# Shaping a minibinder for a GyrI-like protein

A tryptophan sits on a strand of the target, a GyrI-like domain-containing protein from a Thermoplasmatota archaeon. It shares the binding site with helices bearing leucines, phenylalanines and many acidic side chains.

Target sequence: MEHEIVEKEKMKLIGLNYHGSITENGVAFEESVEDLWRRLSEFCMNSWDSIEKGVINPELSYEIQIWNEEELDETGRMSVFVGIEYKDFDSIPVQLGGKILPGGKYLSFTFEGEEINGWEEYLLQEWFPESDYWLRPFDGQVFHIQCFHEDKFKGVENIEESELKVLVPVEKIDQEIMEE

Starting minibinder, 63 residues: MLSRKERVKELVERAEARFGPEGKIIVFSILDPSDYRYVYRLGDEAQEEAKEILRELREILRS

Predicted starting complex, target first:
């Protein structure tokens, strides 16, 4: 696996959002995320001409998981957004919403094959503990981005032939934390 | 003094000892929040213990 710390500009996306409880009995949350992807895919398949001129990097799609740690602990609620990068919000189709991701430093990792099934474990046990970085919040929320390339991510059933890029907003901890 | 990596390892081991194989899933939910549902599948006392482990993990990783 390969990584870099990149400085990214603000990113605009159009897509679909779910905000709700993960404490509902199992299948409902997973079905909600699958429904977002299905609806986005159907929109793109049926209405591509309406957005094509505004889409940036049409081979890429994104799943963004967003949470406030206290809210998650207290209520079990979080957000998921699925979408594509877009030039602006001047003329978004009524079926879709807009999302803006902040500019700044992002950890960018590309995971391949079986590594994809363990990216969180790798970051938590191997990379972050030996780095000078931790998650950078924005408006009290943290998030990560899974970036899927249509030619390189072959689905969970074909993970061995797949790659996945993960981006995480980060900040240096040695500038903001005093050691005792 | 234990390094941050060693502290994370000990916390993972503690979670596995307390909750079995799902203990790792619970610890890694700090970056995979949809897996936080495994915390809510625990009984009430165990839920509070899991939440304390997650709070401790956040402190380790920010320090």
């Amino acid at each position: 696996m390969e990584h870099e710390i990149v400085e990214k500009e603000k990113m605009k996306l159009i897509g679909l959002n779910y905000h709700g409880s993960i404490t509902e009995n199992g299948v409902a949350f997973e079905e909600s995320v699958e429904d977002l992807w299905r609806r986005l895919s159907e929109f793109c398949m049926n209405s591509w001409d309406s957005i094509e001129k505004g889409v940036i990097n049409p081979e890429l799609s994104y799943e963004i998981q967003i949470w406030n740690e206290e809210e998650l602990d207290e209520t079990g609620r979080m957000s998921v957004f699925v979408g594509i990068e877009y030039k602006d919000f001047d003329s978004i189709p009524v079926q879709l919403g807009g999302k803006i991701l902040p500019g700044g430093k992002y950890l960018s990792f590309t995971f391949e094959g079986e590594e994809i099934n363990g990216w969180e474990e790798y970051l938590l046990q191997e990379w972050f503990p030996e780095s000078d970085y931790w998650l950078r919040p924005f408006d009290g929320q943290v998030f990560h981005i899974q970036c899927f390339h249509e030619d390189k991510f072959k689905g969970v059933e074909n993970i061995e032939e797949s790659e996945l890029k993960v981006l995480v907003p980060v900040e240096k901890i040695d500038q903001e934390i005093m050691e005792e | 003094m234990l390094s941050r990596k060693e502290r994370v390892k000990e916390l993972v081991e503690r979670a596995e000892a307390r909750f079995g194989p799902e203990g790792k899933i619970i610890v890694f939910s700090i970056l995979d929040p949809s897996d936080y549902r495994y915390v809510y599948r625990l009984g009430d006392e165990a839920q509070e213990e899991a939440k304390e482990i997650l709070r401790e993990l956040r402190e380790i990783l920010r320090s």

All structures and binding effects here are computed rather than measured, and may be mistaken. Each design mutates the incumbent, the best binder so far.

## 1. Ile30Asn + Leu31Tyr

On binder helix 2, Ile30 touches target Leu124 and Trp134, while Leu31 nestles among target Glu120, Leu123, Leu124, Phe128 and Leu135. If only improvements are worth keeping, does this pair qualify?

It doesn't; predicted binding falls sharply. No reliable pose emerges. Polarity and bulk probably suit this greasy patch poorly, though neither mutation is tested alone.

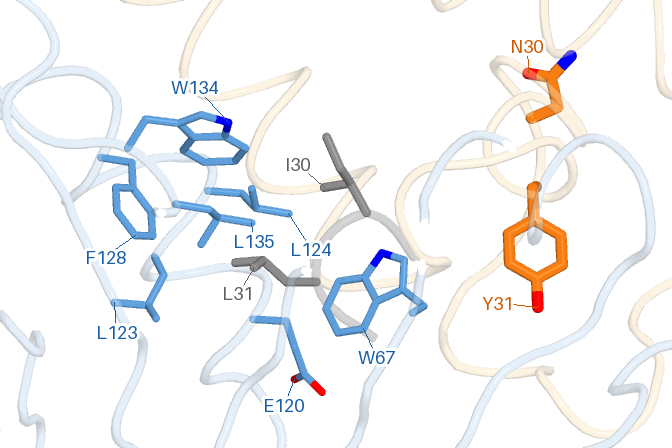
Ile30Asn + Leu31Tyr, with old side chains in gray, new ones in orange, and target residues including Leu124 and Trp134 in blue. Throughout, dashed lines are the polar contacts of just the one model drawn; a bond that most other predictions lack is treated as absent in the text.

## 2. Leu61Lys

Leu61, on binder helix 4, rests against target Pro129 and Trp134. What does lysine do to affinity?

It lowers predicted affinity greatly. Lys61 still touches target Trp134 and forms a salt bridge with Glu69, but leaves Pro129. The charge pair apparently cannot replace leucine's nonpolar fit.

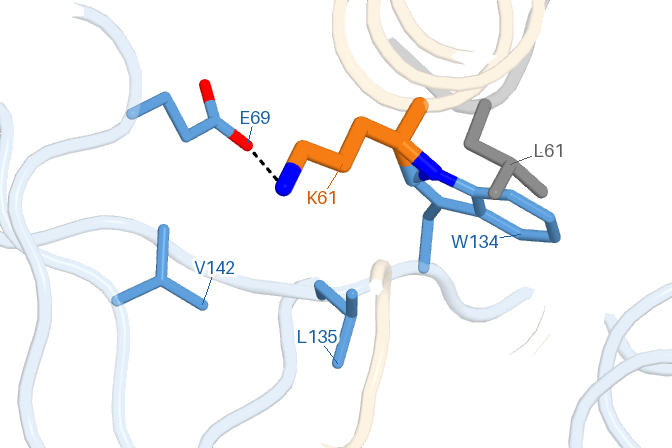
Leu61Lys with target Glu69, Trp134 and Leu135.

## 3. Phe28His + Arg58Asn

Phe28, on binder helix 2, lies across target Glu121, Leu124 and Gln125; Arg58, on helix 4, pairs with target Glu69 and Asp73. In what direction, if any, does binding move?

Steeply downward, in the prediction. The binder has no dependable placement, plausibly because the pair removes both hydrophobic surface and a complementary charge.

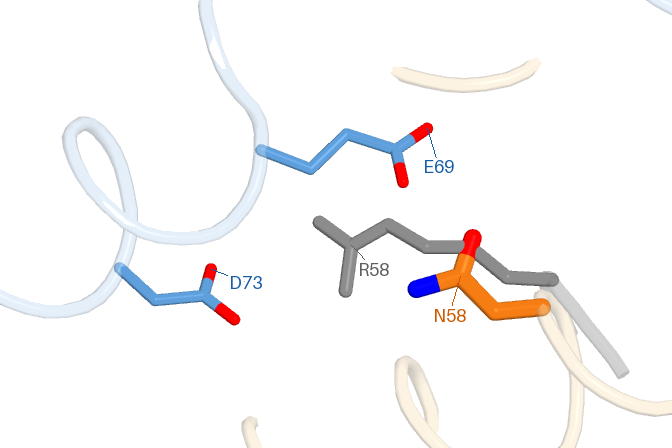
Arg58Asn with target Glu69 and Asp73.

## 4. Tyr36Glu + Arg62Lys

Tyr36, on binder helix 3, leans on target Leu72 and hydrogen-bonds to Asp73; Arg62, on helix 4, touches target Trp134. Is the variant stronger or weaker than the incumbent?

Much weaker, as modelled. Lys62 keeps its tryptophan contact, but Glu36 finds no lasting partner, and binder Tyr40 loses hydrogen bonds. Replacing a ring with an acid beside target Asp73 is the likelier cause, though it is not isolated.

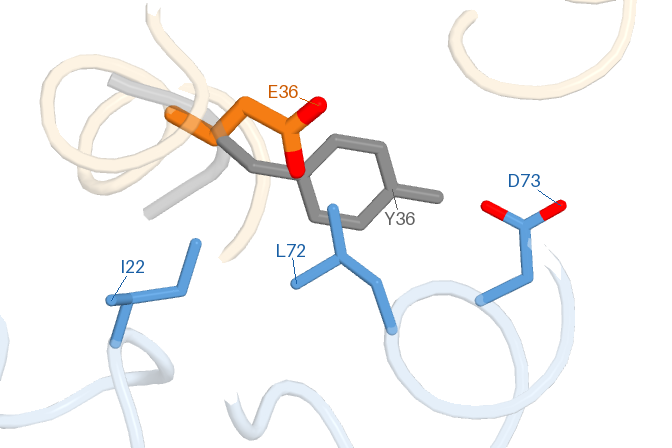
Tyr36Glu with target Ile22, Leu72 and Asp73.

## 5. Arg4Glu + Arg62Met

Arg4, on binder helix 1, hydrogen-bonds to the target backbone at Phe128 and Ser131 and touches Pro129; binder Arg62 meets target Trp134. Does binding go up, go down or stay flat?

Predicted binding goes far down, with no convincing pose. Glutamate cannot donate arginine's hydrogen bonds, which may matter, although methionine could also contribute.

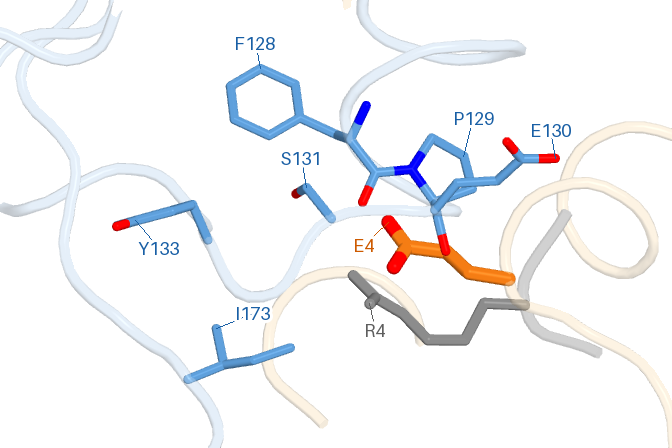
Arg4Glu with target Phe128, Pro129 and Ser131.

## 6. Leu31His + Arg55Tyr

Binder Leu31 occupies the target's leucine-rich patch, whereas Arg55, on helix 4, has no persistent target contact. Is this pair affinity-enhancing, affinity-reducing or neutral?

Strongly affinity-reducing, by prediction, and the pose is uncertain. Both designs placing a more polar ring at position 31 fare badly, suggesting a preference for leucine, but each carries a second mutation.

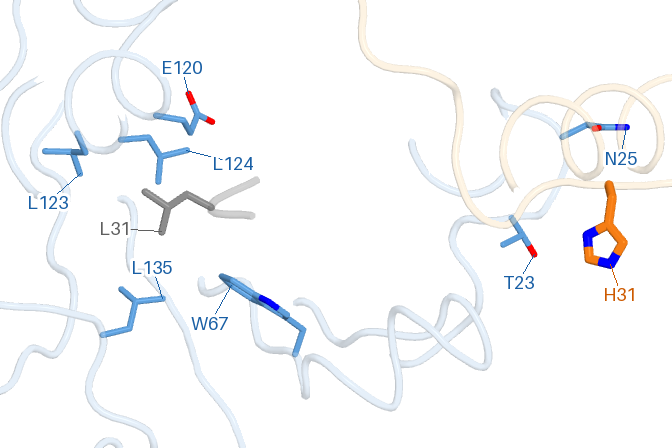
Leu31His with target Leu123, Leu124 and Leu135.

## 7. Arg4Tyr

Binder Arg4, which reaches the target backbone around Pro129, now changes alone. On a budget reserved for improvements, does tyrosine earn a place?

It doesn't; computed binding drops heavily, leaving no trustworthy pose. A rigid ring with one hydroxyl probably cannot reproduce arginine's flexible reach and multiple hydrogen-bond donors.

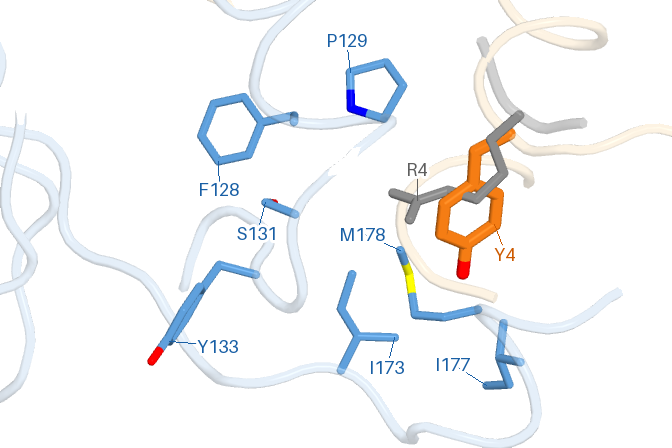
Arg4Tyr with target Phe128, Pro129 and Ser131.

## 8. Ser34Ile

Ser34, on binder helix 3, touches target Phe29. What happens to affinity with isoleucine here?

Predicted affinity rises, and this design becomes the incumbent. Ile34 contacts both Phe29 and Met78 of the target, so the larger nonpolar side chain likely fills the space better. Binder Lys51 meanwhile trades its hydrogen bond to the target Asp73 backbone for packing against that residue.

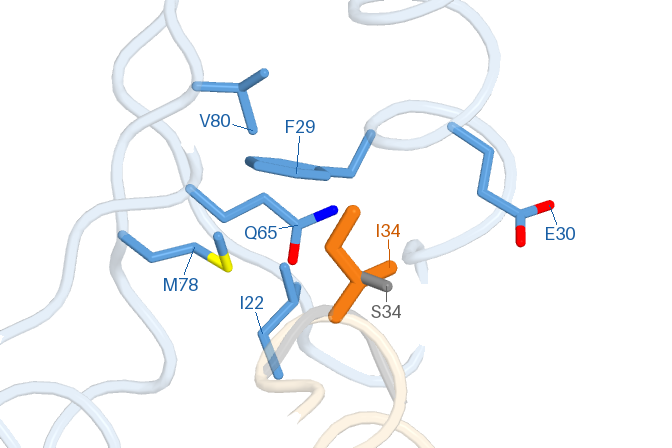
Ser34Ile with target Phe29 and Met78.

## 9. Lys51Glu

Lys51, on binder helix 4, sits against target Asp73. Which way, if at all, does reversing its charge move binding?

Far downward, according to the prediction. No clear pose results, but repulsion between neighbouring acids is a reasonable explanation.

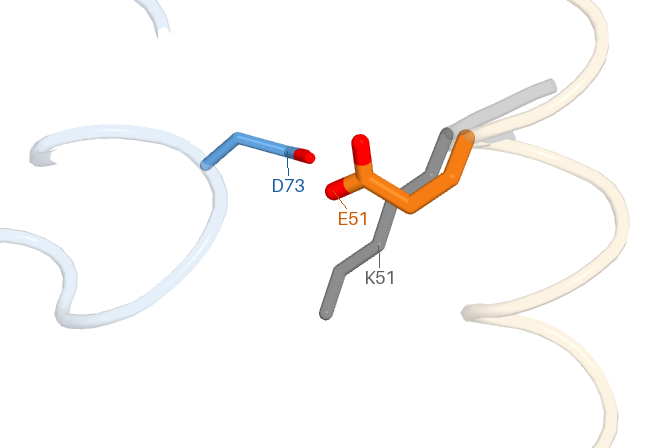
Lys51Glu with target Asp73.

## 10. Arg58Lys + Leu61Met

In the incumbent, Arg58 pairs with target Glu69, and Leu61 touches target Phe128, Pro129 and Trp134. Do these helix 4 mutations make a stronger binder or a weaker one?

A stronger one, as predicted by the modelling, so both join Ser34Ile in the incumbent. Lys58 preserves the salt bridge, Met61 additionally reaches target Leu124, and binder Arg62 gains a bridge to target Glu171. Flexible nonpolar packing with charge retained may explain the gain, but the credit belongs to the pair.

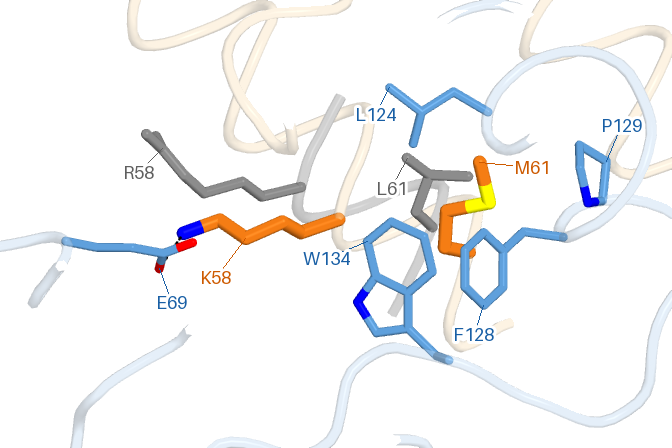
Arg58Lys + Leu61Met with target Glu69, Leu124 and Trp134.

## 11. Val8His

Val8, on binder helix 1, rests on target Gln125. Is binding up, down or flat with histidine?

Down, by a wide predicted margin. His8 adds a hydrogen bond to the target Leu124 backbone and touches Pro129. However, binder Met61 and Arg4 lose their respective packing on those residues, and binder Lys24 loses its bridge to target Glu121. The ring may crowd its neighbours.

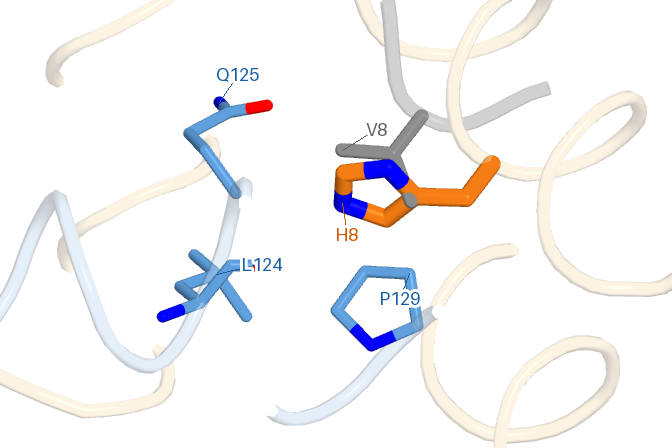
Val8His with target Leu124, Gln125 and Pro129.

## 12. Arg37Glu + Lys51Pro

Arg37, on binder helix 3, touches target Ile22 and pairs with Glu30; binder Lys51 now forms a salt bridge with target Asp73. Do the mutations enhance affinity, reduce it or leave it alone?

They reduce modelled affinity severely, and the placement is unresolved. Both positive charges disappear and proline may disrupt helix 4, so several causes are possible.

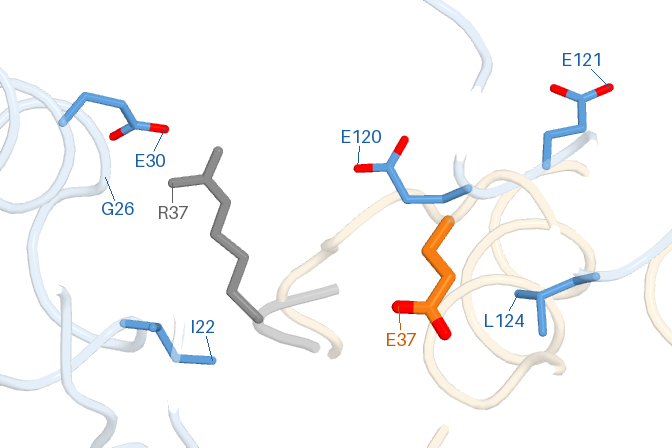
Arg37Glu with target Ile22 and Glu30.

## 13. Lys51Asn

Here binder Lys51, the partner of target Asp73, becomes a neutral amide. Does that make the cut as an improvement?

It doesn't; expected binding is far lower, with no credible pose. Since glutamate and asparagine both fare badly alone, losing lysine's reach and positive charge seems costly even without repulsion.

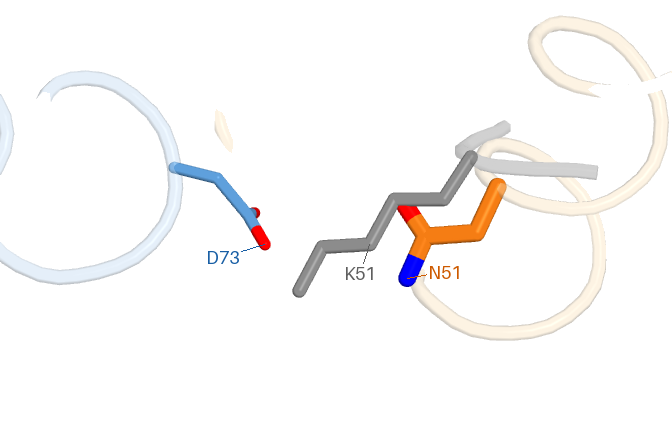
Lys51Asn with target Asp73.

## 14. Tyr40Arg

Tyr40, on binder helix 3, touches target Thr23 and Gly76 and hydrogen-bonds to the target backbone at Leu72, Asp73, Thr75 and Gly76. What does arginine do to affinity?

It raises predicted affinity and is carried into the incumbent. Arg40 keeps only the backbone bond to target Asp73 and the packing on Gly76, so the contacts do not explain the gain. Positive charge near an acidic stretch may help.

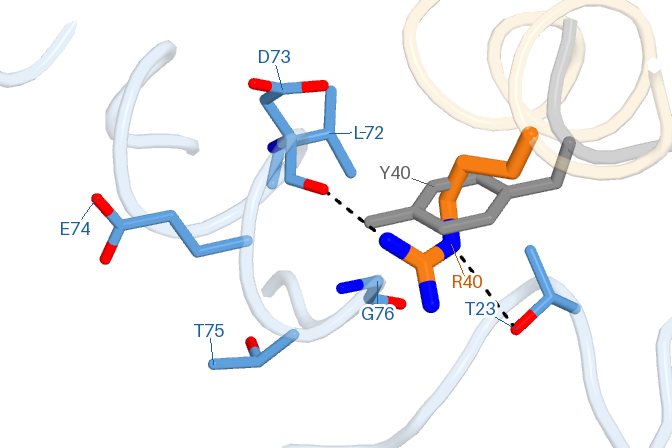
Tyr40Arg with target Asp73, Glu74 and Gly76.

## 15. Lys5Met

Lys5, on binder helix 1, pairs with target Glu126 and lies against Glu130. Where, if anywhere, does methionine push binding?

Sharply downward, as computed. Met5 holds no stable contact, the binder shifts, and its Leu31 loses touch with target Trp119. The lysine's charge probably helps orient the binder.

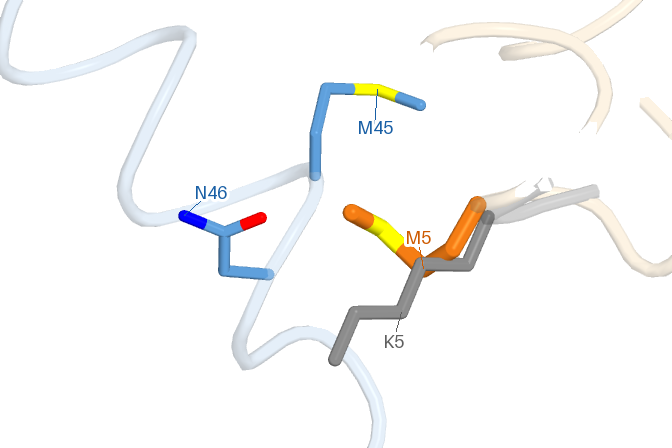
Lys5Met with target Met45 and Asn46.

## 16. Arg4Lys + Arg37Met

Binder Arg4 now hydrogen-bonds to the target backbone at Pro129 and Ser131, while binder Arg37 meets target Ile22 and Glu30. Is this variant stronger or weaker?

Weaker in the prediction, so the incumbent stays. Lys4 touches target Pro129 without the hydrogen bonds, and Met37 contacts target Ile22 and Gly76 without the salt bridge. Either loss could be responsible.

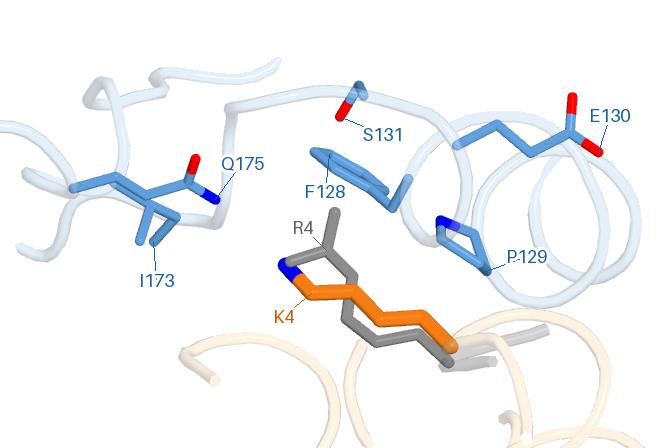
Arg4Lys with target Phe128, Pro129 and Ser131.

## What the target wants

The best design carries Ser34Ile + Tyr40Arg + Arg58Lys + Leu61Met. It is predicted to bind far better than the start, with a confidently modelled interface.

Final sequence: MLSRKERVKELVERAEARFGPEGKIIVFSILDPIDYRYVRRLGDEAQEEAKEILRELKEIMRS

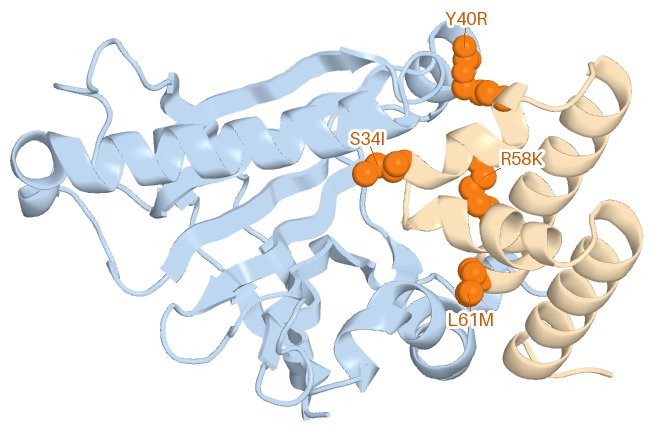
The final complex, with the target in pale blue, the binder in pale orange and the mutated side chains as orange spheres.

The predictions favor a nonpolar centre, with binder Phe28, Ile30, Leu31 and Met61 gathered around target Leu124, and Met61 also covering target Trp134. They prefer isoleucine to serine at binder position 34, against target Phe29 and Met78, and support keeping the binder's compact Val8 and probably its aromatic Tyr36.

Around that centre they favor positive charge: binder Lys5 facing target Glu126, Lys51 and Arg40 by target Asp73, and Arg4 bonding to the target backbone. Binder Arg37 and Lys58, facing target Glu30 and Glu69, fit the pattern, though they are only changed in pairs. The predictions argue against removing or reversing these charges, crowding position 8, or putting polar or charged side chains into the nonpolar centre, even when that adds a salt bridge.